Biochemist: The target is a cupredoxin family copper-binding protein from Alphaproteobacteria, with this sequence: MAGADATAKIDNFTFEPATLTVKTGTTVTWINEDDIPHTVVATNKAFRSKALDTDDKFSFTFTTPGSYEYFCSLHPHMKATVVVQ

The starting antibody Fv, numbered sequentially along each chain, is: VH: EVQLQESGPSLVKPSQTLSLTCSVTGDSITEDAYSWIRKFPGNKLEYMGYIIGDKPPKYHPSLKSRISITRDTSKNQHYLQLSSVTTEDTATYYCANSTLEYWGEGTLVTVSA VL: DIVLTQSPATLSVTPGDSVSLSCRASQSVSNLLHWYQQKSHESPRLLIKYASESVSGIPSRFSGSGSGTDFTLSINSVETEDFGMYFCQQALTKFTTFGGGTKLEIK

Predicted structure:
């Protein structure tokens, strides 16, 4: 289980890991390792990044337990979940 | 829905700088990221570069010494400059969003003495 | 850059014919291949995304297939409004590239 900080990757049009479980209060940082831009957007609108070019980062601190589905708004088939306990 | 419109001179002399404006209106899910593409006579499409938010623009290596892409967020516009043009730069110039789903109407720029 | 080779360069057909347009990539692009239509004096119009996904507002007679290096755009029963240029685009790399196009024209 991730601690106060956790990392997710965007690589090969995929969010890694597909499911990330963290504790309430954890800051998750996404880094785009792909050659083209991506976004990180919650389906429930809890967070929405700007376009992230190669090596750009987006961070969000999860203060409320729950399951947060998210996707890339530029490539909507790219989906993943953060589970906050 | 995003709408894009190119504007600028249709005739440019060799060795001068080609300058174009892209005006963006309407709703946009990709309003932070915009591209420039050109189509040469003979239907060859060339991706020129892009700008995302406040970040430095990125340019295709074949153009990097001659191209400048900038933006003015208060006017919701972004700009293309291409210096030291030759007749080989004659093309229809398009602006588009980052996924190339929304394109401007295009503007033909002719480089001629 | 990734080179996309489209064939044939020109395809002459009668309305009602069914046709296939080919796009080959110089290296694998997975399913990151999109198809565009461009009619005279118009901007490109997205037809198919991710090799085979439909695009809202595009007639169902357009379909795509393929993965890796070989891709096909199929048009079932060509209509007169379909004549024009067709381009493929790879979206794997930062500076995307396009094929040279196939001109679909009336026989």
């Amino acid at each position: 289980m991730a601690g106060a900080d956790a990392t997710a990757k965007i690589d090969n049009f995929t969010f890694e890991p597909a499911t990330l479980t963290v504790k309430t209060g954890t800051t998750v940082t996404w880094i785009n390792e792909d050659d083209i831009p991506h976004t990180v957007v919650a389906t429930n609108k809890a967070f929405r990044s700007k376009a992230l070019d190669t090596d750009d980062k987006f961070s969000f601190t999860f203060t409320t337990p729950g399951s947060y589905e998210y996707f890339c708004s530029l490539h909507p088939h790219m989906k993943a979940t953060v589970v906050v306990q | 829905e995003v709408q894009l419109q190119e504007s600028g001179p249709s005739l440019v002399k060799p060795s001068q700088t080609l300058s174009l404006t892209c005006s963006v209106t309407g709703d946009s899910i990709t309003e932070d990221a915009y591209s420039w593409i050109r189509k040469f006579p003979g239907n060859k499409l060339e991706y020129m570069g892009y700008i995302i938010g406040d970040k430095p623009p990125k340019y295709h290596p074949s153009l990097k010494s001659r191209i400048s892409i900038t933006r003015d967020t208060s006017k919701n516009q972004h700009y293309l400059q291409l210096s030291s043009v030759t007749t080989e730069d004659t093309a229809t110039y398009y602006c588009a969003n980052s996924t190339l789903e929304y394109w401007g109407e295009g503007t033909l720029v002719t480089v001629s003495a | 850059d990734i080179v996309l080779t489209q064939s044939p360069a020109t395809l002459s057909v009668t309305p009602g014919d069914s046709v296939s347009l080919s796009c080959r990539a110089s290296q694998s692009v997975s399913n990151l291949l999109h198809w565009y239509q461009q009619k005279s004096h118009e901007s490109p119009r997205l037809l198919i995304k991710y090799a085979s996904e439909s695009v809202s507002g595009i007639p169902s007679r357009f379909s795509g297939s393929g993965s890796g290096t070989d891709f096909t755009l199929s048009i079932n029963s060509v209509e007169t409004e379909d004549f024009g240029m067709y381009f493929c685009q790879q979206a794997l790399t930062k500076f995307t590239t396009f094929g040279g196009g196939t001109k679909l024209e009336i026989k």

Structural biologist: All structures and binding changes here are computed, reflecting how a prediction model judges each variant's interface rather than any measurement.

Biochemist: What do VH I29V, Y50R, I52F and K58R do together?

Structural biologist: This design is predicted to bind more weakly than the start. Originally VH Y50 hydrogen-bonds to target D53, VH K58 forms a salt bridge with it, and VH I52 rests against target P37, A51 and D53. The variant has no reliable pose, so I cannot single out a cause.

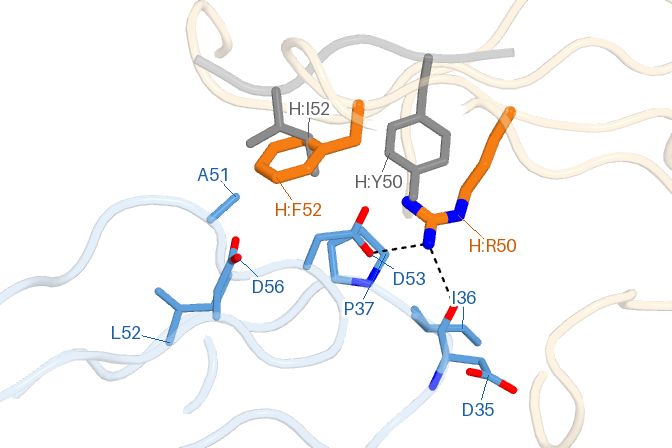
VH I52F and Y50R near target P37, A51 and D53, with old side chains gray, new ones orange and target residues blue. The close-ups each come from a single predicted structure, whose polar contacts are dashed; the description keeps to bonds found in a majority of the models.

Biochemist: How about VH E31V and S98F with VL L32F?

Structural biologist: Predicted binding is tighter, making this the running best. In CDR-H3, VH S98 only grazes target L74, whereas phenylalanine packs against I36, P37 and L74, a nonpolar patch that plausibly suits a large ring. VL F32 keeps leucine's contact with target F13, VH V31 brushes target A51, and VH Y50 gains contact with P37. The three mutations share the credit.

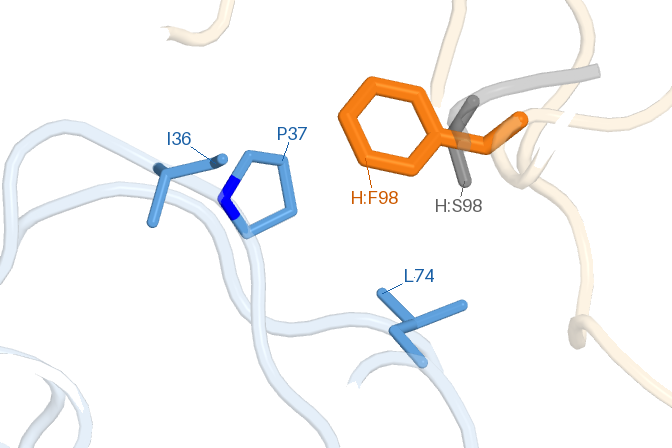
VH S98F beside target I36, P37 and L74.

Biochemist: And VH I29V alone, on that background?

Structural biologist: Predicted binding hardly moves, so isoleucine stays. This CDR-H1 residue has no stable target contact, and valine merely skims target S73. VH Y50 stops packing against target D53, with little apparent cost.

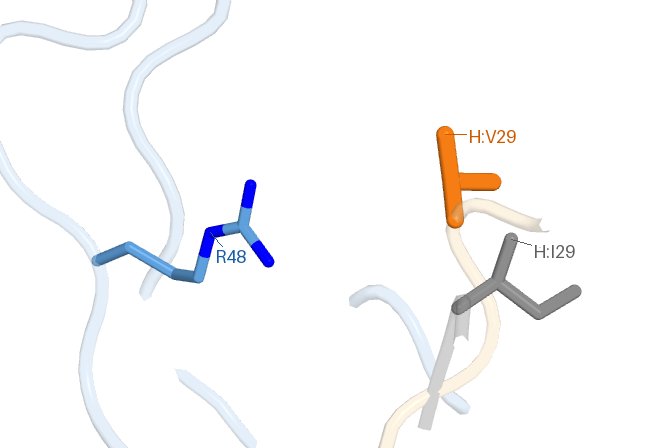
VH I29V with target R48.

Biochemist: What about VH S28F and V31I with VL T93V and K94V?

Structural biologist: That design is predicted to bind much more weakly and is dropped. In CDR-L3, VL K94 forms a salt bridge with target D35, which valine cannot do; the other three positions make little or no contact beforehand. Losing the charge might matter, but without a dependable pose that is conjecture.

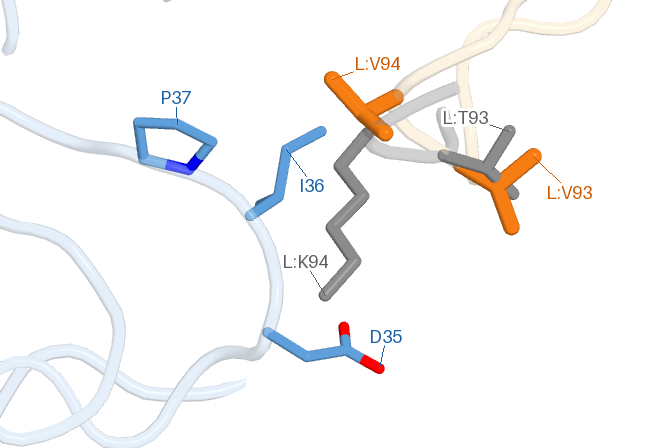
VL K94V and T93V near target D35, I36 and P37.

Biochemist: What happens with VH D32N?

Structural biologist: It is predicted to bind more tightly and becomes the running best. The aspartate has no lasting contact, and the neutral asparagine just grazes target R48. Next door, though, VH V31 gains a backbone-to-backbone hydrogen bond with target A51. I infer that the mutation helps CDR-H1 settle against this target loop.

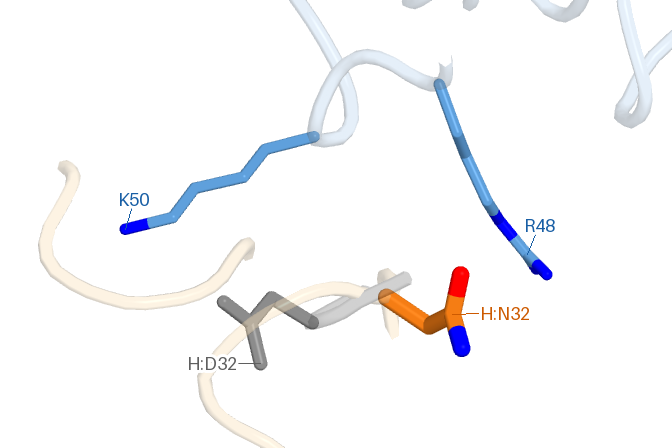
VH D32N near target R48 and K50.

Biochemist: Suppose we add VL F32L and K94Q?

Structural biologist: The prediction is far weaker binding, so neither is kept. In the running best, VL F32 lies against target F13, while VL K94 contacts target D35 and I36 and pairs with D35's charge. The mutations remove a ring and a charge together, and no trustworthy pose emerges to separate their effects.

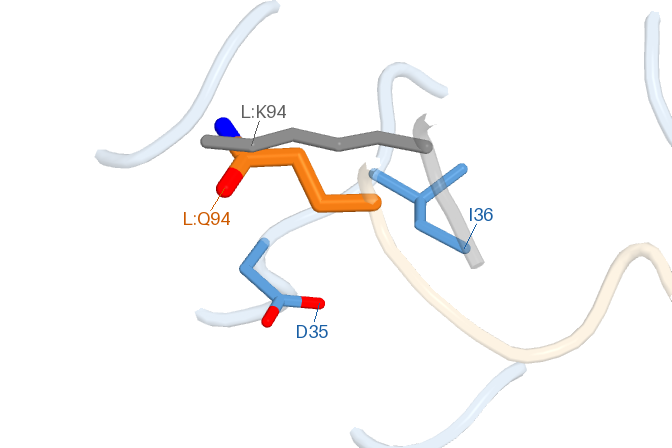
VL K94Q beside target D35 and I36.

Biochemist: How does VH K58R fare by itself?

Structural biologist: It is expected to bind about as well as the running best, which keeps lysine. Both side chains form the salt bridge from CDR-H2 to target D53, suggesting that either positive group serves.

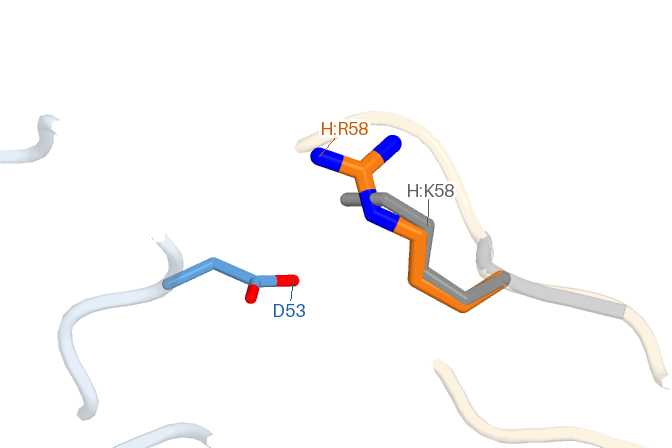
VH K58R with target D53.

Biochemist: And VH V31T and K58F with VL F32E?

Structural biologist: Much weaker binding is predicted, and the design is set aside. Threonine at VH 31 loses valine's packing on target K50 and the backbone bond to A51. Phenylalanine at VH 58 gives up the bridge to target D53. VL E32 still reaches target F13, but a carboxylate is probably a poor partner for that ring. VL K94 also trades its contact with target I36 for a backbone bond to D35.

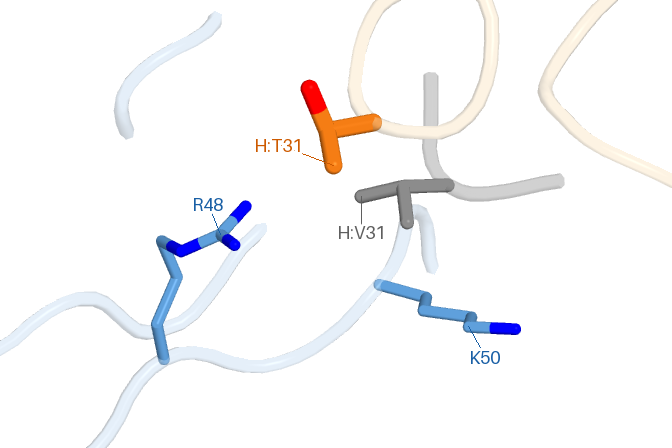
VH V31T near target R48 and K50.

Biochemist: What does VL L92I do?

Structural biologist: It leaves predicted binding essentially unchanged, and leucine remains. Both isomers pack from CDR-L3 against target F13, so this nonpolar contact seems to tolerate different branching.

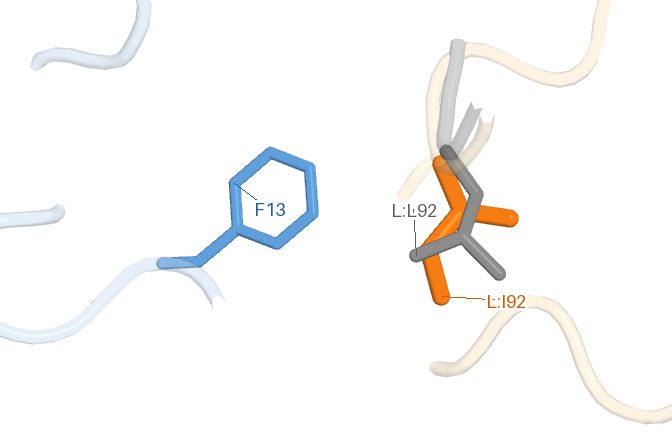
VL L92I beside target F13.

Biochemist: What if VH V31E and VL F32L restore those two starting residues?

Structural biologist: The pair is predicted to bind more weakly, so valine and phenylalanine stay. VH E31 still touches target K50, but forms no salt bridge and loses the backbone bond to A51. VL L32 still meets target F13. Elsewhere, VH F98 loses target I36, and a new hydrogen bond from VL Y50 to the backbone of target L74 apparently fails to compensate.

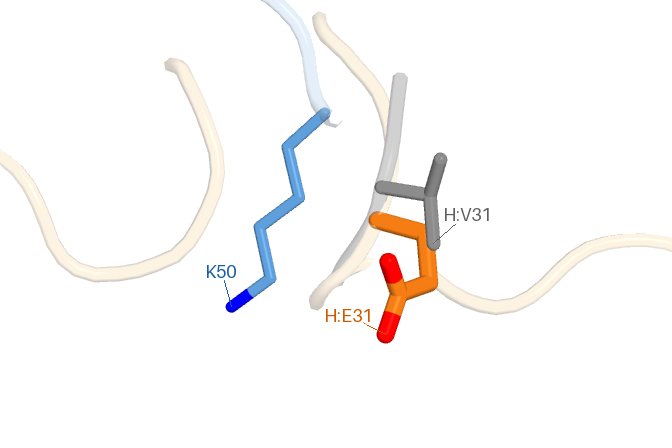
VH V31E with target K50.

Biochemist: How about VH I52V with VL S30G?

Structural biologist: This design is predicted to bind more tightly and takes over as the running best. VH V52 covers target P37, A51 and D53 just as isoleucine does, and VL 30, in CDR-L1, makes no consistent contact either way. The contacts do not explain the gain.

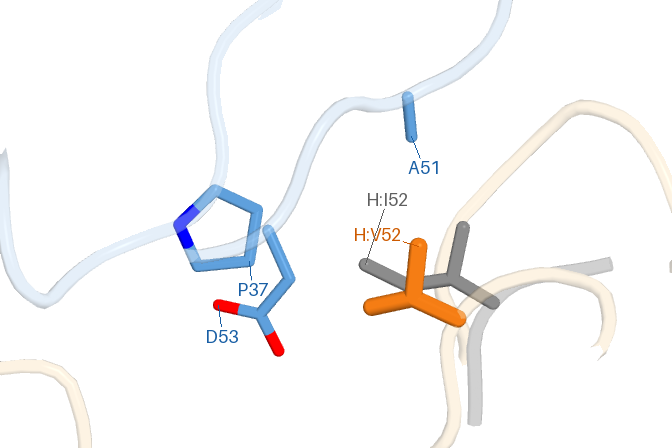
VH I52V against target P37, A51 and D53.

Biochemist: And VH T30A?

Structural biologist: Predicted binding is much the same, so threonine stays. Either residue only brushes target K50, which suggests the hydroxyl contributes little.

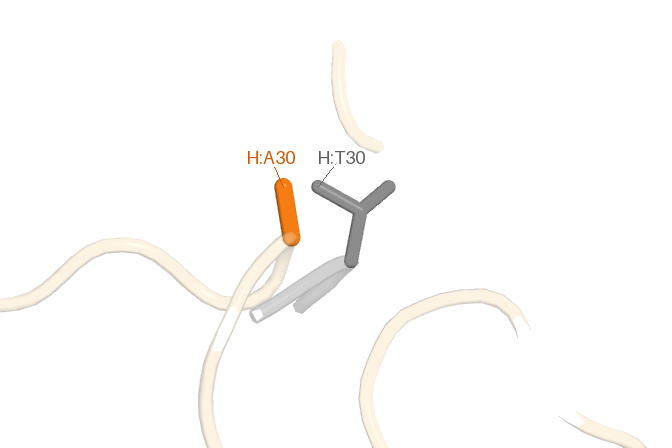
VH T30A, with no target residue close enough to draw.

Biochemist: What comes of VH V31Q and N32D with VL A91W?

Structural biologist: They are predicted to weaken binding sharply and are discarded. VH Q31 loses both the packing on target K50 and the backbone bond to A51, while VH D32 undoes an earlier favorable mutation. Despite its bulk, VL W91 only skims target F13 and I36, as alanine does. VH Y50 also loses packing on target D53, and VL K94 on I36.

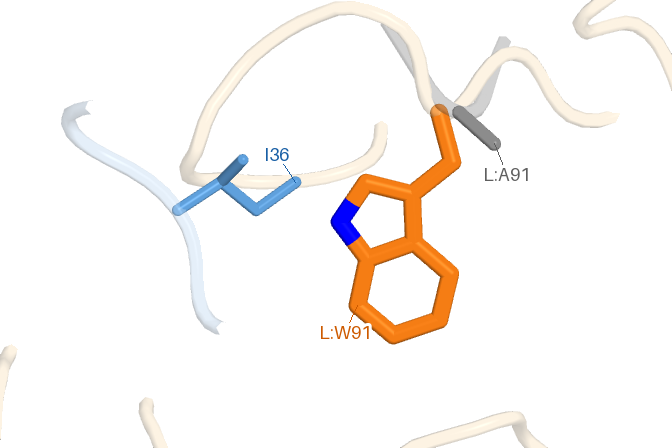
VL A91W near target I36.

Biochemist: Consider VH V31S and F98I with VL F32Y and Y50R.

Structural biologist: That combination is predicted to bind more weakly, leaving the running best in place. VH I98 touches target L74 instead of I36 and P37, and VH Y50 and V52 lose P37 too. VH S31 keeps the bond to target A51 but leaves K50. VL Y32 adds a hydrogen bond to target H77, while VL R50 keeps H77 and loses P76. The lost packing may outweigh the polar gains.

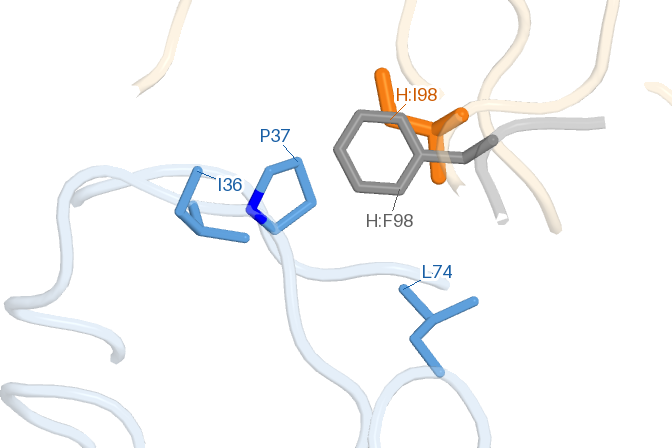
VH F98I with target I36, P37 and L74.

Biochemist: What about VH T30A, G53A and K55R with VL K94Q?

Structural biologist: Together they are predicted to bind more tightly, giving a new running best. VH R55 preserves lysine's salt bridge to target D56 and adds packing on target D53, although VH Y50 loses its hold there. VH A53 grazes target A51, VH A30 makes no stable contact, and VH D54 gains a salt bridge with target K50. VL Q94 only brushes target D35 and I36, so lysine is dispensable in this setting. Better charge pairing along CDR-H2 may explain the gain, though no mutation is isolated.

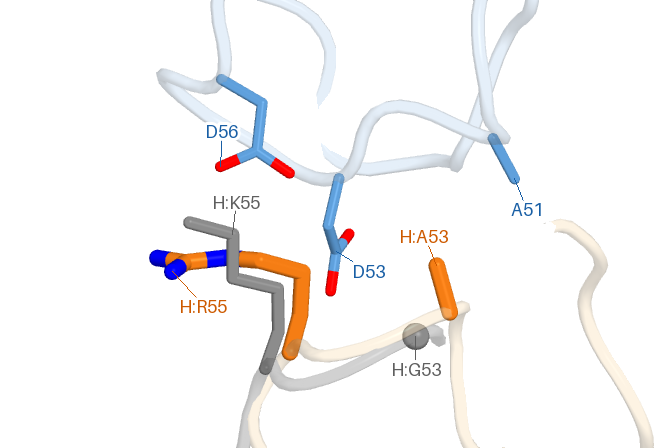
VH K55R and G53A near target A51, D53 and D56.

Biochemist: And VH D54N and R55E with VL T93D?

Structural biologist: Predicted binding is far weaker, and none is retained. VH N54 lacks the charge to pair with target K50, and VH E55 would face the like-charged target D56. VL T93 has only a glancing contact with target I36 to lose. Charge mismatch is plausible, but the variant's pose is too uncertain to confirm it.

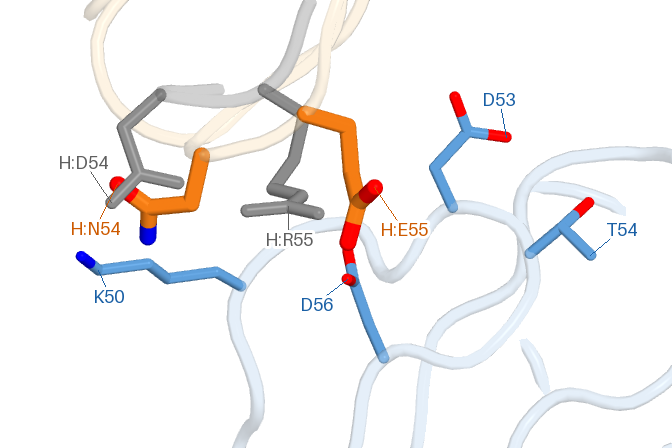
VH R55E and D54N laid onto the earlier design's pose, near target K50, D53 and D56.

Biochemist: What do VH Y50R and VL L92Y do?

Structural biologist: They make little difference to predicted binding, so the running best stands. VH R50 keeps tyrosine's contact with target P37 and adds a salt bridge to D53 and a hydrogen bond to D35's backbone. VL Y92 meets target F13 as leucine does. VH R55 loses its packing on D53, so the arginines may simply be trading contacts.

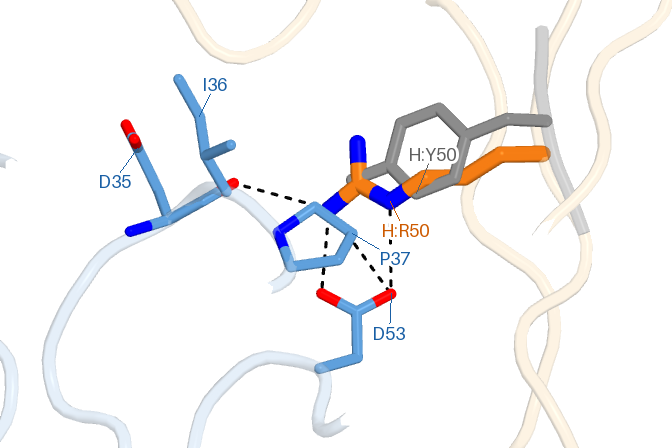
VH Y50R among target D35, I36, P37 and D53.

Biochemist: How about VH V52G, K58R and F98I with VL Y50W?

Structural biologist: This design is predicted to bind much more weakly. Glycine removes the side chain covering target P37, A51 and D53, isoleucine replaces the ring on target I36 and P37, and tryptophan enlarges the residue against target H77. VH K58R alone is neutral earlier, so I suspect the packing changes, but there is no credible pose to check.

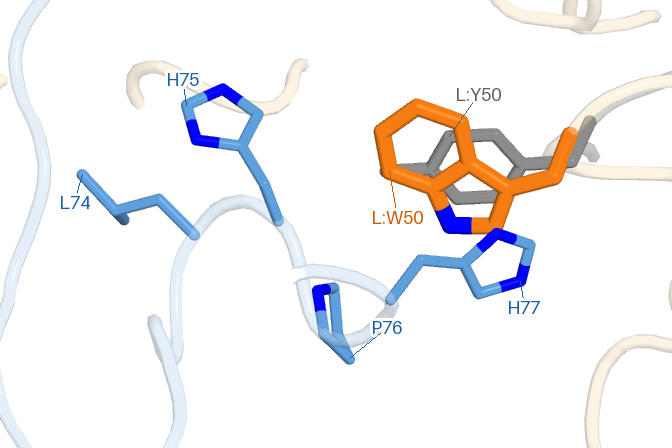
VL Y50W near target L74, H75, P76 and H77.

Biochemist: Which design is best overall?

Structural biologist: The one carrying VH T30A, E31V, D32N, I52V, G53A, K55R and S98F with VL S30G, L32F and K94Q. It has a confidently modelled interface and is predicted to bind far more tightly than the start: VH: EVQLQESGPSLVKPSQTLSLTCSVTGDSIAVNAYSWIRKFPGNKLEYMGYIVADRPPKYHPSLKSRISITRDTSKNQHYLQLSSVTTEDTATYYCANFTLEYWGEGTLVTVSA VL: DIVLTQSPATLSVTPGDSVSLSCRASQSVGNFLHWYQQKSHESPRLLIKYASESVSGIPSRFSGSGSGTDFTLSINSVETEDFGMYFCQQALTQFTTFGGGTKLEIK

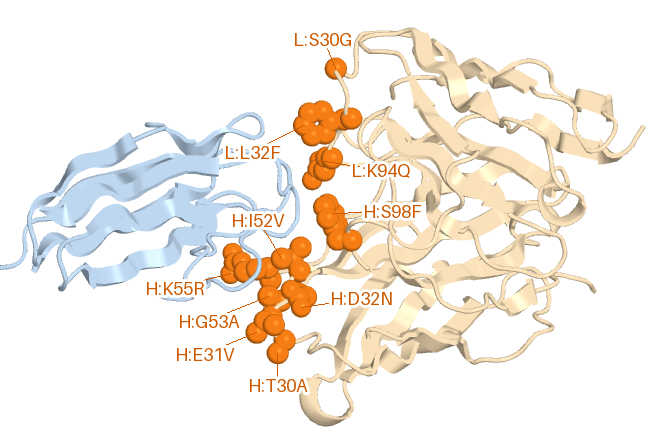
The whole final complex, target pale blue and binder pale orange, with side chains that differ from the start as orange spheres.

Biochemist: So what does this target want from a binder?

Structural biologist: The predictions favor nonpolar packing on its loops alongside matched charges. VH F98 supplies a ring for target I36 and P37, with VH Y50 and a compact VH V52 also on P37, and VH T99 on L74. Target F13 takes VL F32 and a hydrophobic residue at VL 92, while target H77 packs against VL Y50 and hydrogen-bonds to VL E53.

In CDR-H2, they favor positive side chains at VH 55 and 58 for target D56 and D53, and aspartate at VH 54 for target K50. In CDR-H1, valine at VH 31 and asparagine at VH 32 accompany the backbone bond to target A51.

Avoid removing or reversing those charges, putting polar residues at VH 31, or giving up the rings at VH 98 and VL 32, though these warnings all come from combined mutations. Extra polar contacts alone do not guarantee tighter predicted binding.